# Side chains at the interface of a DUF7882 minibinder

The target is a DUF7882 domain-containing protein from Agromyces.

Target sequence: MGTLHVGRITRIDLPDIVLAHVHAVVIAKLRIHEPVLVGWISPEGHRDEVLVHPTMPVVVNYDADDRIGLVRDWLERLMRSANGVGGLQLTPEAIEELAAIGGTRVDAGAPAPAS

Starting minibinder: SEIFPEGSPARLRFIIETARDRIAALEREKRRRAGDRRVVEAIDRRLRELRRILRELLEELAAA

Folding the sequences together gives this model.
Amino acid sequence: MGTLHVGRITRIDLPDIVLAHVHAVVIAKLRIHEPVLVGWISPEGHRDEVLVHPTMPVVVNYDADDRIGLVRDWLERLMRSANGVGGLQLTPEAIEELAAIGGTRVDAGAPAPAS
Amino acid sequence: SEIFPEGSPARLRFIIETARDRIAALEREKRRRAGDRRVVEAIDRRLRELRRILRELLEELAAA
Repeated sequence: MGTLHVGRITRIDLPDIVLAHVHAVVIAKLRIHEPVLVGWISPEGHRDEVLVHPTMPVVVNYDADDRIGLVRDWLERLMRSANGVGGLQLTPEAIEELAAIGGTRVDAGAPAPAS
Repeated sequence: SEIFPEGSPARLRFIIETARDRIAALEREKRRRAGDRRVVEAIDRRLRELRRILRELLEELAAA
């Protein structure tokens, strides 16, 4: 589990693969000087949101040392959400789906046997 | 799929694509709102900013 830090107070715990994708999308928005709304479900079960403004520090801490591959289709899907009215909504379903697809952290060059 | 450090070309290209998509979206909105002078002026201001940002991003990519 890694952590997204926004400003001085907001901390959002995410699996490393999800964190990497969310971070890439947030940085892209901030680099073009656009705020991004980020929503998630707190450990207490509440709907929490933060508006990430380009002037706010954003820090990521990864749990593992492994390099994380980014999946282009997921970046595009997350960016489409980030550009929408509801912002980037990190529902448990979205987190689970992204974590499952990006579960392979090693980019092996040799194909695995199908059988 | 790629793990990238700060300044990775793949990450930088994603930011550039984001800027281009936003410019295209604003150009469409400007045409749709052409009769509203205040909205057009606000969109033009944002487009100038985005085009400057895009130019800087492309320079960063060329230097990478």

All structures and binding outcomes here are computer predictions, not measurements.

## The binder's first helix

Problem: In round 1, what do the binder swaps E17Y, T18I and R22N do?

Solution: The modelled interaction gets much weaker. Binder Glu17 and Arg22 had formed salt bridges with target Arg72 and Glu34, and their neutral replacements lose both, a plausible cause. Ile18 keeps target Met79 but leaves Ala28. The starting design remains the parent, the best so far, on which each round builds.

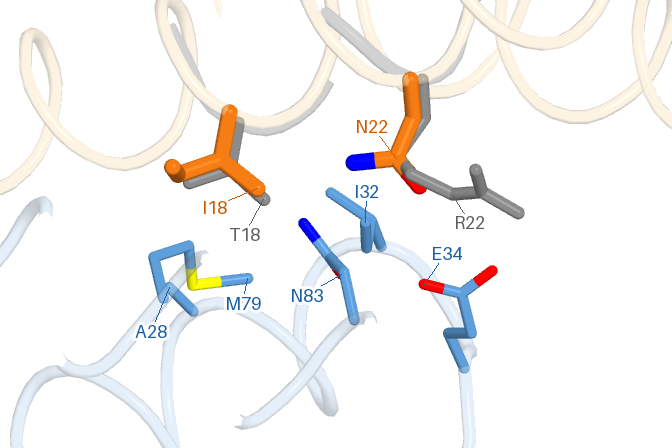
R22N and T18I near target Ala28, Ile32, Glu34 and Met79, with old side chains gray, new ones orange and target residues blue. Here and below, any dashes link polar atoms that lie close in one sampled model; the text counts only contacts that most of the models share.

Problem: How does the parent respond to R11M and F14W in helix 1, with R46H in helix 2?

Solution: It is predicted to bind more tightly, and all three swaps carry forward. Met11 trades a hydrogen bond to target His23 for packing against Ala24. Trp14 retains the phenylalanine's contacts with target Val25, Ala28, Leu75 and Met79 and adds Ala24. His46 hydrogen-bonds to target Glu34, replacing a salt bridge. Fuller coverage of this nonpolar patch may explain the gain, though no swap is tested alone.

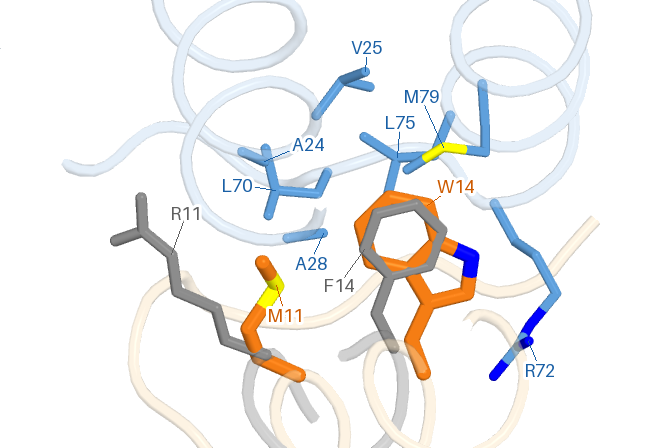
F14W and R11M beside target Ala24, Val25, Ala28, Leu75 and Met79.

## The N-terminal loop and the two helices

Problem: What follows from E2Y and F4I in the binder's loop, together with M11I?

Solution: These swaps are expected to reduce affinity. In the new parent, Glu2 holds target Arg72 through a salt bridge and a backbone hydrogen bond. Phe4 bonds to the backbone of target Leu70 and lies against Leu70, Arg72 and Leu75. All three replacements merely graze Leu70, suggesting that the loop has lost its anchors.

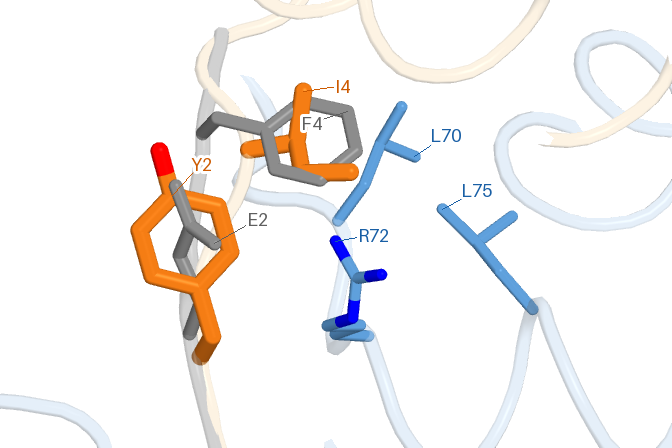
E2Y and F4I with target Leu70, Arg72 and Leu75.

Problem: Round 4 brings R22Q, I53E and L57V. What is the effect?

Solution: The trio is predicted to destabilize the complex greatly. Gln22 reduces the salt bridge with target Glu34 to a hydrogen bond. Glu53 leaves target Ile32 and His33 to pair with Arg31, which Val57 now touches and binder Ile15 no longer does. The new charge pair apparently cannot repay these losses.

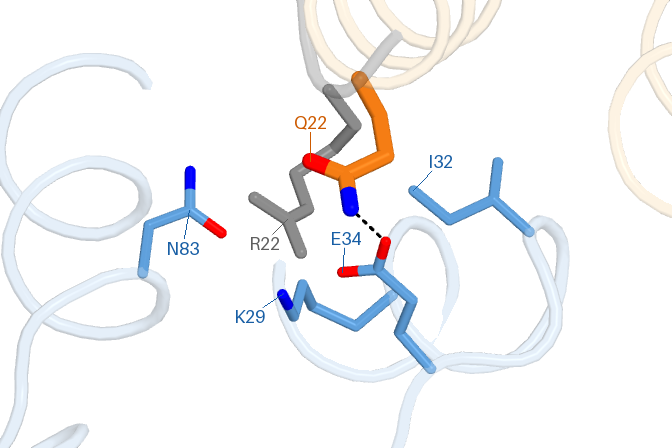
R22Q among target Lys29, Ile32, Glu34 and Asn83.

Problem: How do F4Y, L50M and E60R fare?

Solution: The variant is predicted to bind far more weakly. Arg60 puts a positive charge beside target Arg31, where glutamate made a salt bridge, so repulsion is likely. Tyr4 still touches target Leu70 but loses the backbone bond, along with Arg72 and Leu75. Met50 rests on target Ile32 as leucine did.

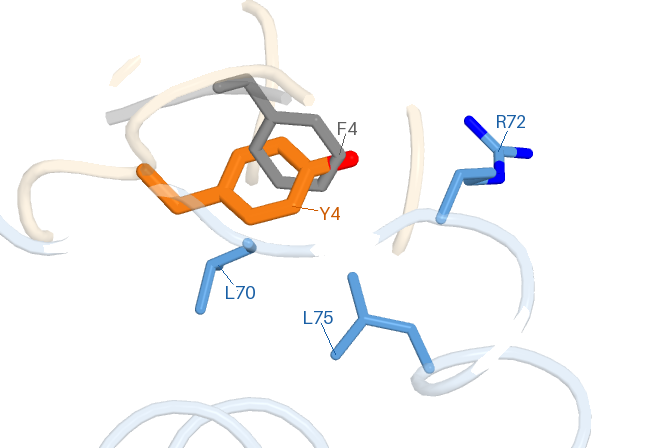
F4Y near target Leu70, Arg72 and Leu75, with the old binder overlaid on the new pose.

Problem: What happens with E2G, T18I and L50I?

Solution: The modelled interaction weakens. Gly2 has no side chain to pair with target Arg72, and the backbone bond goes too. Ile50 only brushes target Ile32, perhaps because its branched shape fits differently from leucine. Ile18 preserves the contact with target Met79.

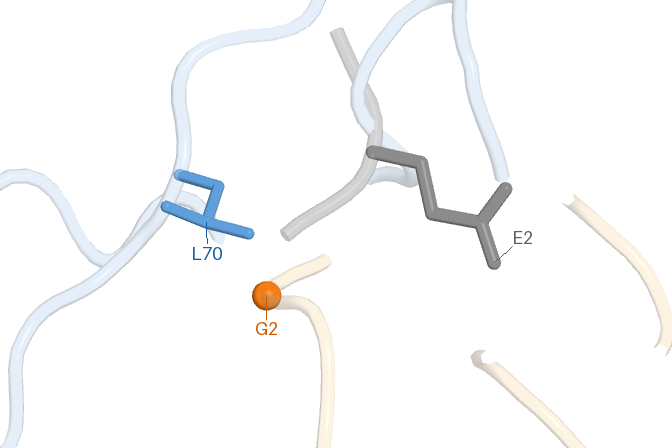
E2G beside target Leu70, with the old binder superposed on the new pose.

## Around binder position 22

Problem: In round 7, what comes of M11Q, E17G and R22I?

Solution: They are predicted to be severely damaging. The model cannot place this binder reliably, so its contacts are unknown. The swaps remove the charged partners of target Arg72 and Glu34 and make the residue facing Ala24 polar. Glycine may also loosen the helix.

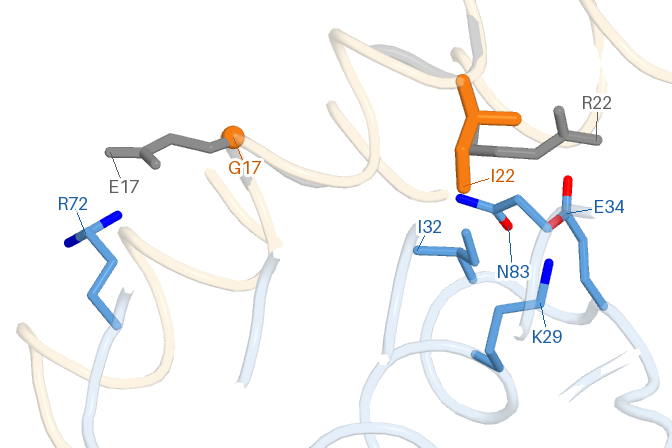
R22I and E17G near target Ile32, Glu34 and Arg72, with the variant placed on the parent's pose.

Problem: And what of E2N, R22Y and L50T?

Solution: Expected affinity falls sharply, again with no trustworthy binding geometry. Asparagine and tyrosine cannot reproduce the parent's salt bridges to target Arg72 and Glu34, and threonine offers target Ile32 less nonpolar surface than leucine. Any of these could contribute.

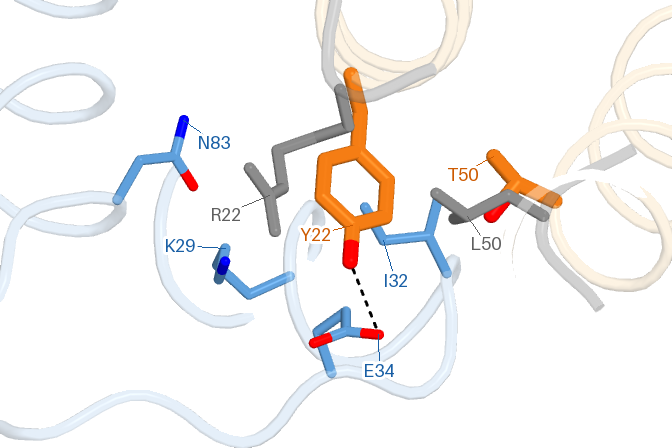
R22Y and L50T with target Lys29, Ile32, Glu34 and Asn83.

Problem: How does R22Q behave alongside I53W and E60D?

Solution: This combination is predicted to bind more weakly. Asp60 preserves the salt bridge to target Arg31, and Trp53 covers target Ile32 and His33, taking over a hydrogen bond to His33 from binder Glu49. Target Glu34, however, gets only a hydrogen bond from Gln22 and loses its packing with binder His46, which may be the cost.

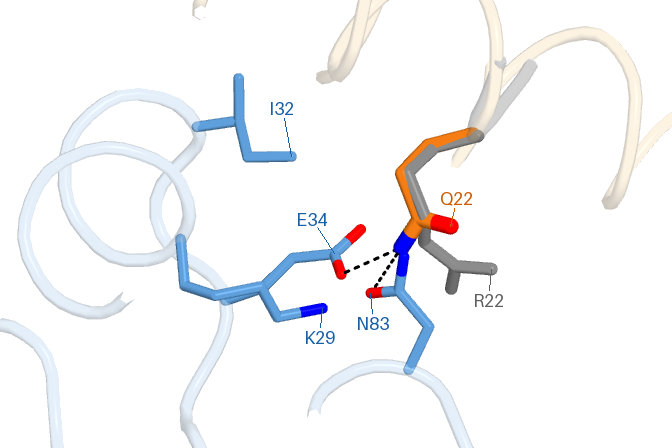
R22Q facing target Lys29, Ile32 and Glu34.

Problem: What do E6N, T18D and R22S do to the complex?

Solution: They are predicted to destabilize it strongly. Asp18 gains a salt bridge to target Lys29 and a hydrogen bond to Asn83. But little Ser22 hardly reaches target Ile32 or Glu34, binder His46 loses its bond to Glu34, and Asn6 gives up the glutamate's bond to target His23. Those losses seem to outweigh the gains.

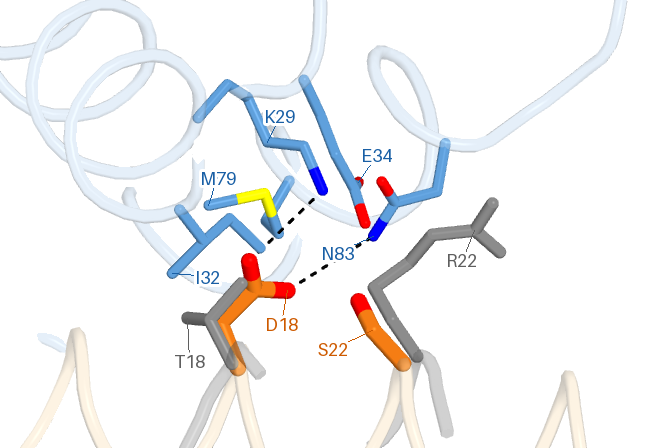
R22S and T18D near target Lys29, Glu34, Met79 and Asn83.

## Nonpolar surfaces and their charged neighbors

Problem: Round 11 introduces L12W, T18H and L50M. What results?

Solution: The modelled interaction gets weaker. Trp12 newly reaches target Ile27 and Arg31, and His18 adds Ala28. Meanwhile Met50 slips away from target Ile32, binder His46 releases Glu34, and binder Ile15 leaves Arg31. Added bulk on helix 1 may come at the expense of helix 2's fit.

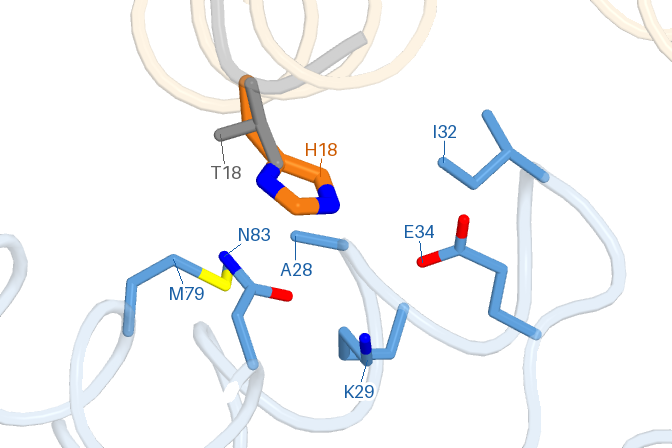
T18H among target Ala28, Lys29, Ile32 and Met79.

Problem: What is the outcome of I3V, L50F and E60R?

Solution: A large drop in affinity is expected. Val3 keeps target Gly69 and Val71 and adds Leu70. Phe50 spreads from target Ile32 onto Glu34, which binder His46 abandons. As in round 5, Arg60 faces target Arg31, making charge repulsion a recurring suspect.

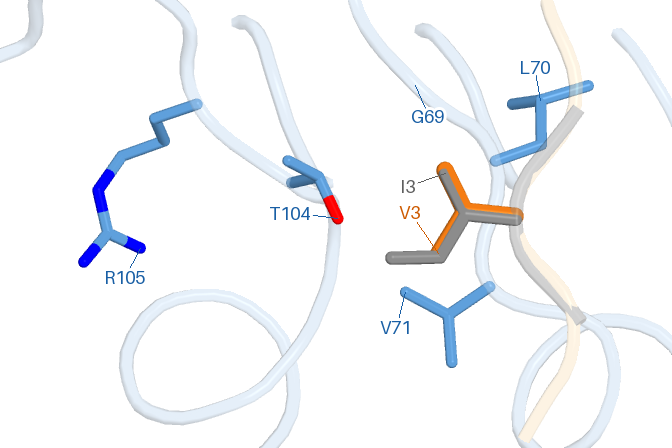
I3V beside target Gly69, Leu70 and Val71.

Problem: How does the binder do with E2F, F4I and L57Q?

Solution: It is predicted to bind much more weakly. Phe2 loses the salt bridge and backbone bond to target Arg72. Ile4 touches target Leu70 but makes no backbone bond and misses Leu75. Gln57, like leucine, scarcely meets the target, so the loop is the likelier cause.

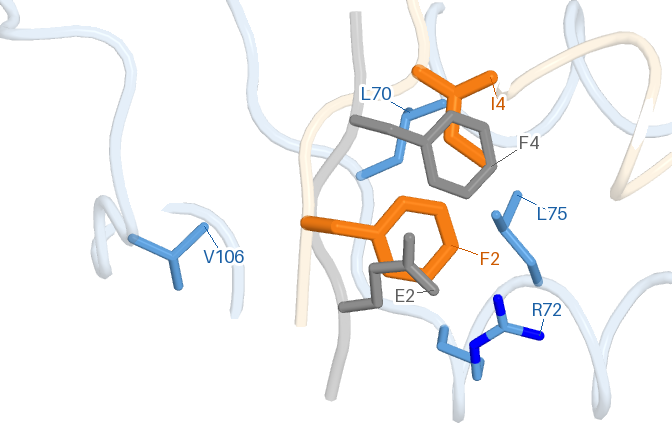
E2F and F4I near target Leu70, Arg72 and Leu75, with the old binder overlaid on the new pose.

Problem: What changes with E6F, E17K and A19E?

Solution: The set is predicted to be damaging. Phe6 exchanges a hydrogen bond to target His23 for packing on His23, Ala24, Ile27 and Leu70. Lys17 pairs with target Glu76 instead of Arg72, and Glu19 meets target Ile32. Binder Ile15 leaves Arg31, but these largely reasonable contacts do not clearly explain the result.

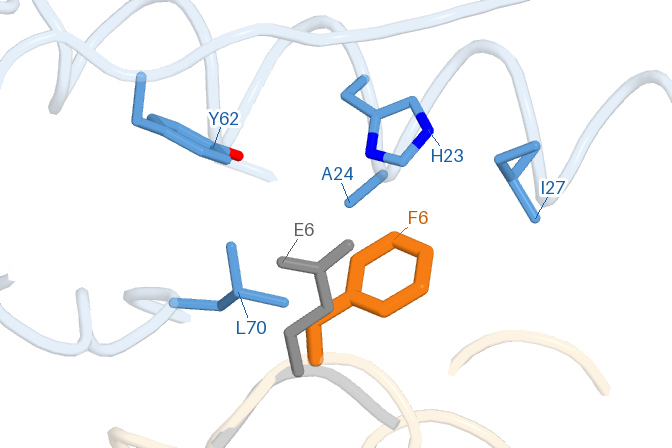
E6F against target His23, Ala24, Ile27 and Leu70.

## The loop and the target's Arg31–Glu34 stretch

Problem: In round 15, what is the effect of E2D, F4A and I53T?

Solution: They are expected to reduce affinity. Asp2 retains the negative charge yet loses target Arg72, perhaps through shorter reach or because tiny Ala4 no longer holds the loop against target Leu70 and Leu75. Thr53 still contacts target Ile32 and His33, though binder Glu49 loses its bond to His33.

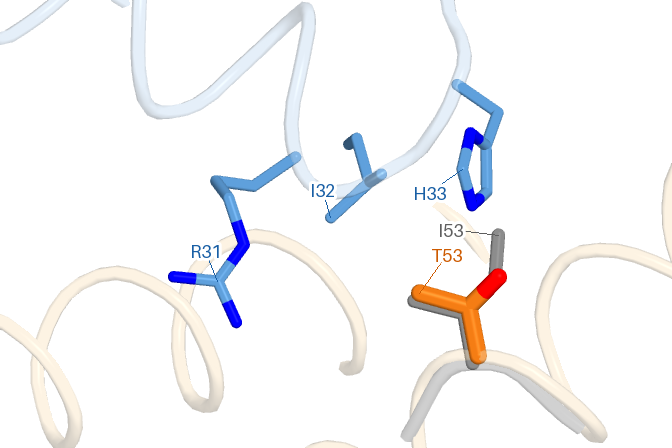
I53T beside target Arg31, Ile32 and His33.

Problem: What do I3V, T18V and I53S bring?

Solution: The modelled interaction gets stronger, and this variant becomes the parent. Val3 maintains the contacts with target Gly69 and Val71. Val18 sets a methyl in place of threonine's hydroxyl near nonpolar target Met79. Ser53 stays against target Ile32 and adds a hydrogen bond to His33. The last two are plausible gains, but their shares cannot be separated.

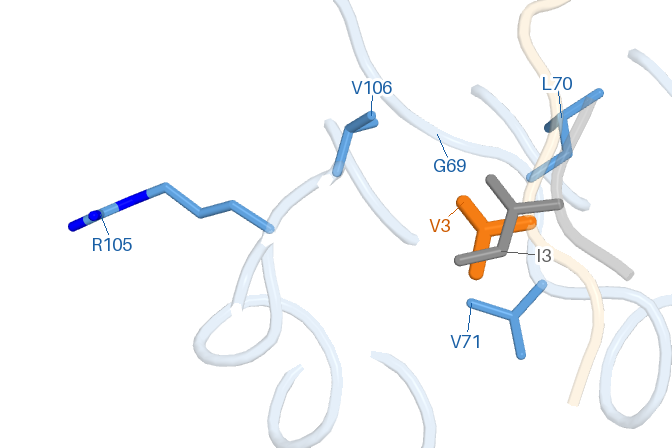
I3V with target Gly69, Leu70 and Val71.

Problem: How does this parent take E2R, F4M and L57K?

Solution: Predicted binding becomes far weaker. The binder shifts position: Arg2 leaves target Arg72, Met4 loses target Leu75 and the Leu70 backbone bond, and binder Ser1 lets go of target Asp73. Lys57 bonds to the backbone of target Arg31 but sits near its charge. Both new positive charges probably suit these arginines poorly.

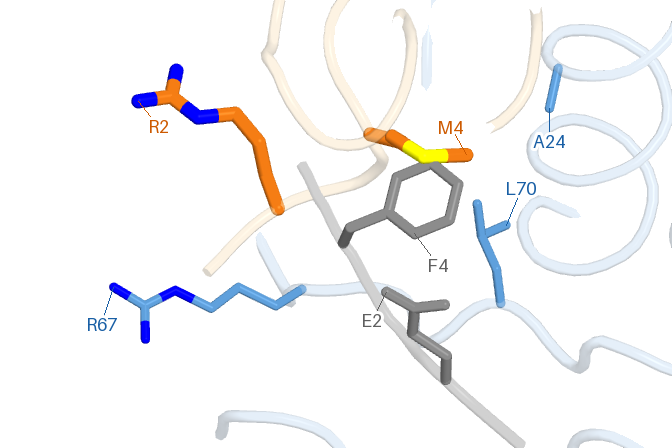
F4M and E2R near target Ala24, Arg67 and Leu70, with the old binder superposed on the new pose.

Problem: What follows from E6W, R22L and H46Y?

Solution: They are predicted to destabilize the complex markedly. Trp6 covers target Ala20, His23, Ala24, Ile27 and Leu70 and bonds to Ala20's backbone. Yet target Glu34 loses both its salt bridge from position 22 and its hydrogen bond from position 46, and broader packing elsewhere apparently cannot compensate.

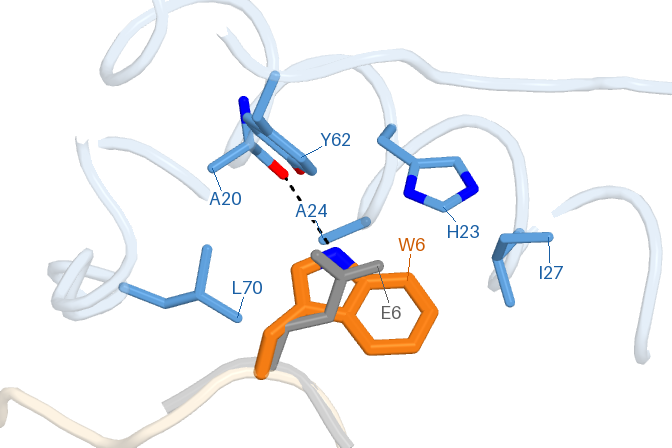
E6W against target Ala20, His23, Ala24, Ile27 and Leu70.

## What this target wants

The best design comes from round 16 and carries I3V, R11M, F14W, T18V, R46H and I53S. It is predicted to bind far more tightly than the start, with a confidently modelled interface.

Final minibinder: SEVFPEGSPAMLRWIIEVARDRIAALEREKRRRAGDRRVVEAIDRHLRELRRSLRELLEELAAA

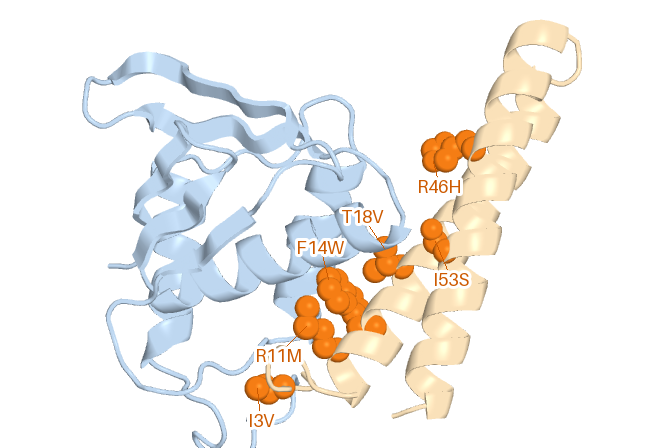
The whole final complex, with the target pale blue, the binder pale orange and side chains that differ from the start as orange spheres.

Swaps always came in groups, so preferences at single positions are inferences. The predictions favor a nonpolar center on helix 1: Met11, a large aromatic Trp14, Ile15 and a compact Val18, together covering target Ala24, Val25, Ile27, Ala28, Leu75 and Met79. In the binder's loop, they favor Glu2 and Phe4, which bond to the backbone of target Arg72 and Leu70, with Val3 between them.

Around that center, they favor complementary polar groups: binder Glu2 and Glu17 for target Arg72, Glu60 for Arg31, Glu6 for His23, and Arg22 with His46 for Glu34. Binder Leu50 and a small, hydrogen-bonding Ser53 suit target Ile32 and His33.

The predictions argue against replacing binder Glu2, Phe4 or Arg22, since every variant that does so fares worse. They also discourage positive charge near target Arg31, and bulky additions that gain surface while giving up established polar contacts.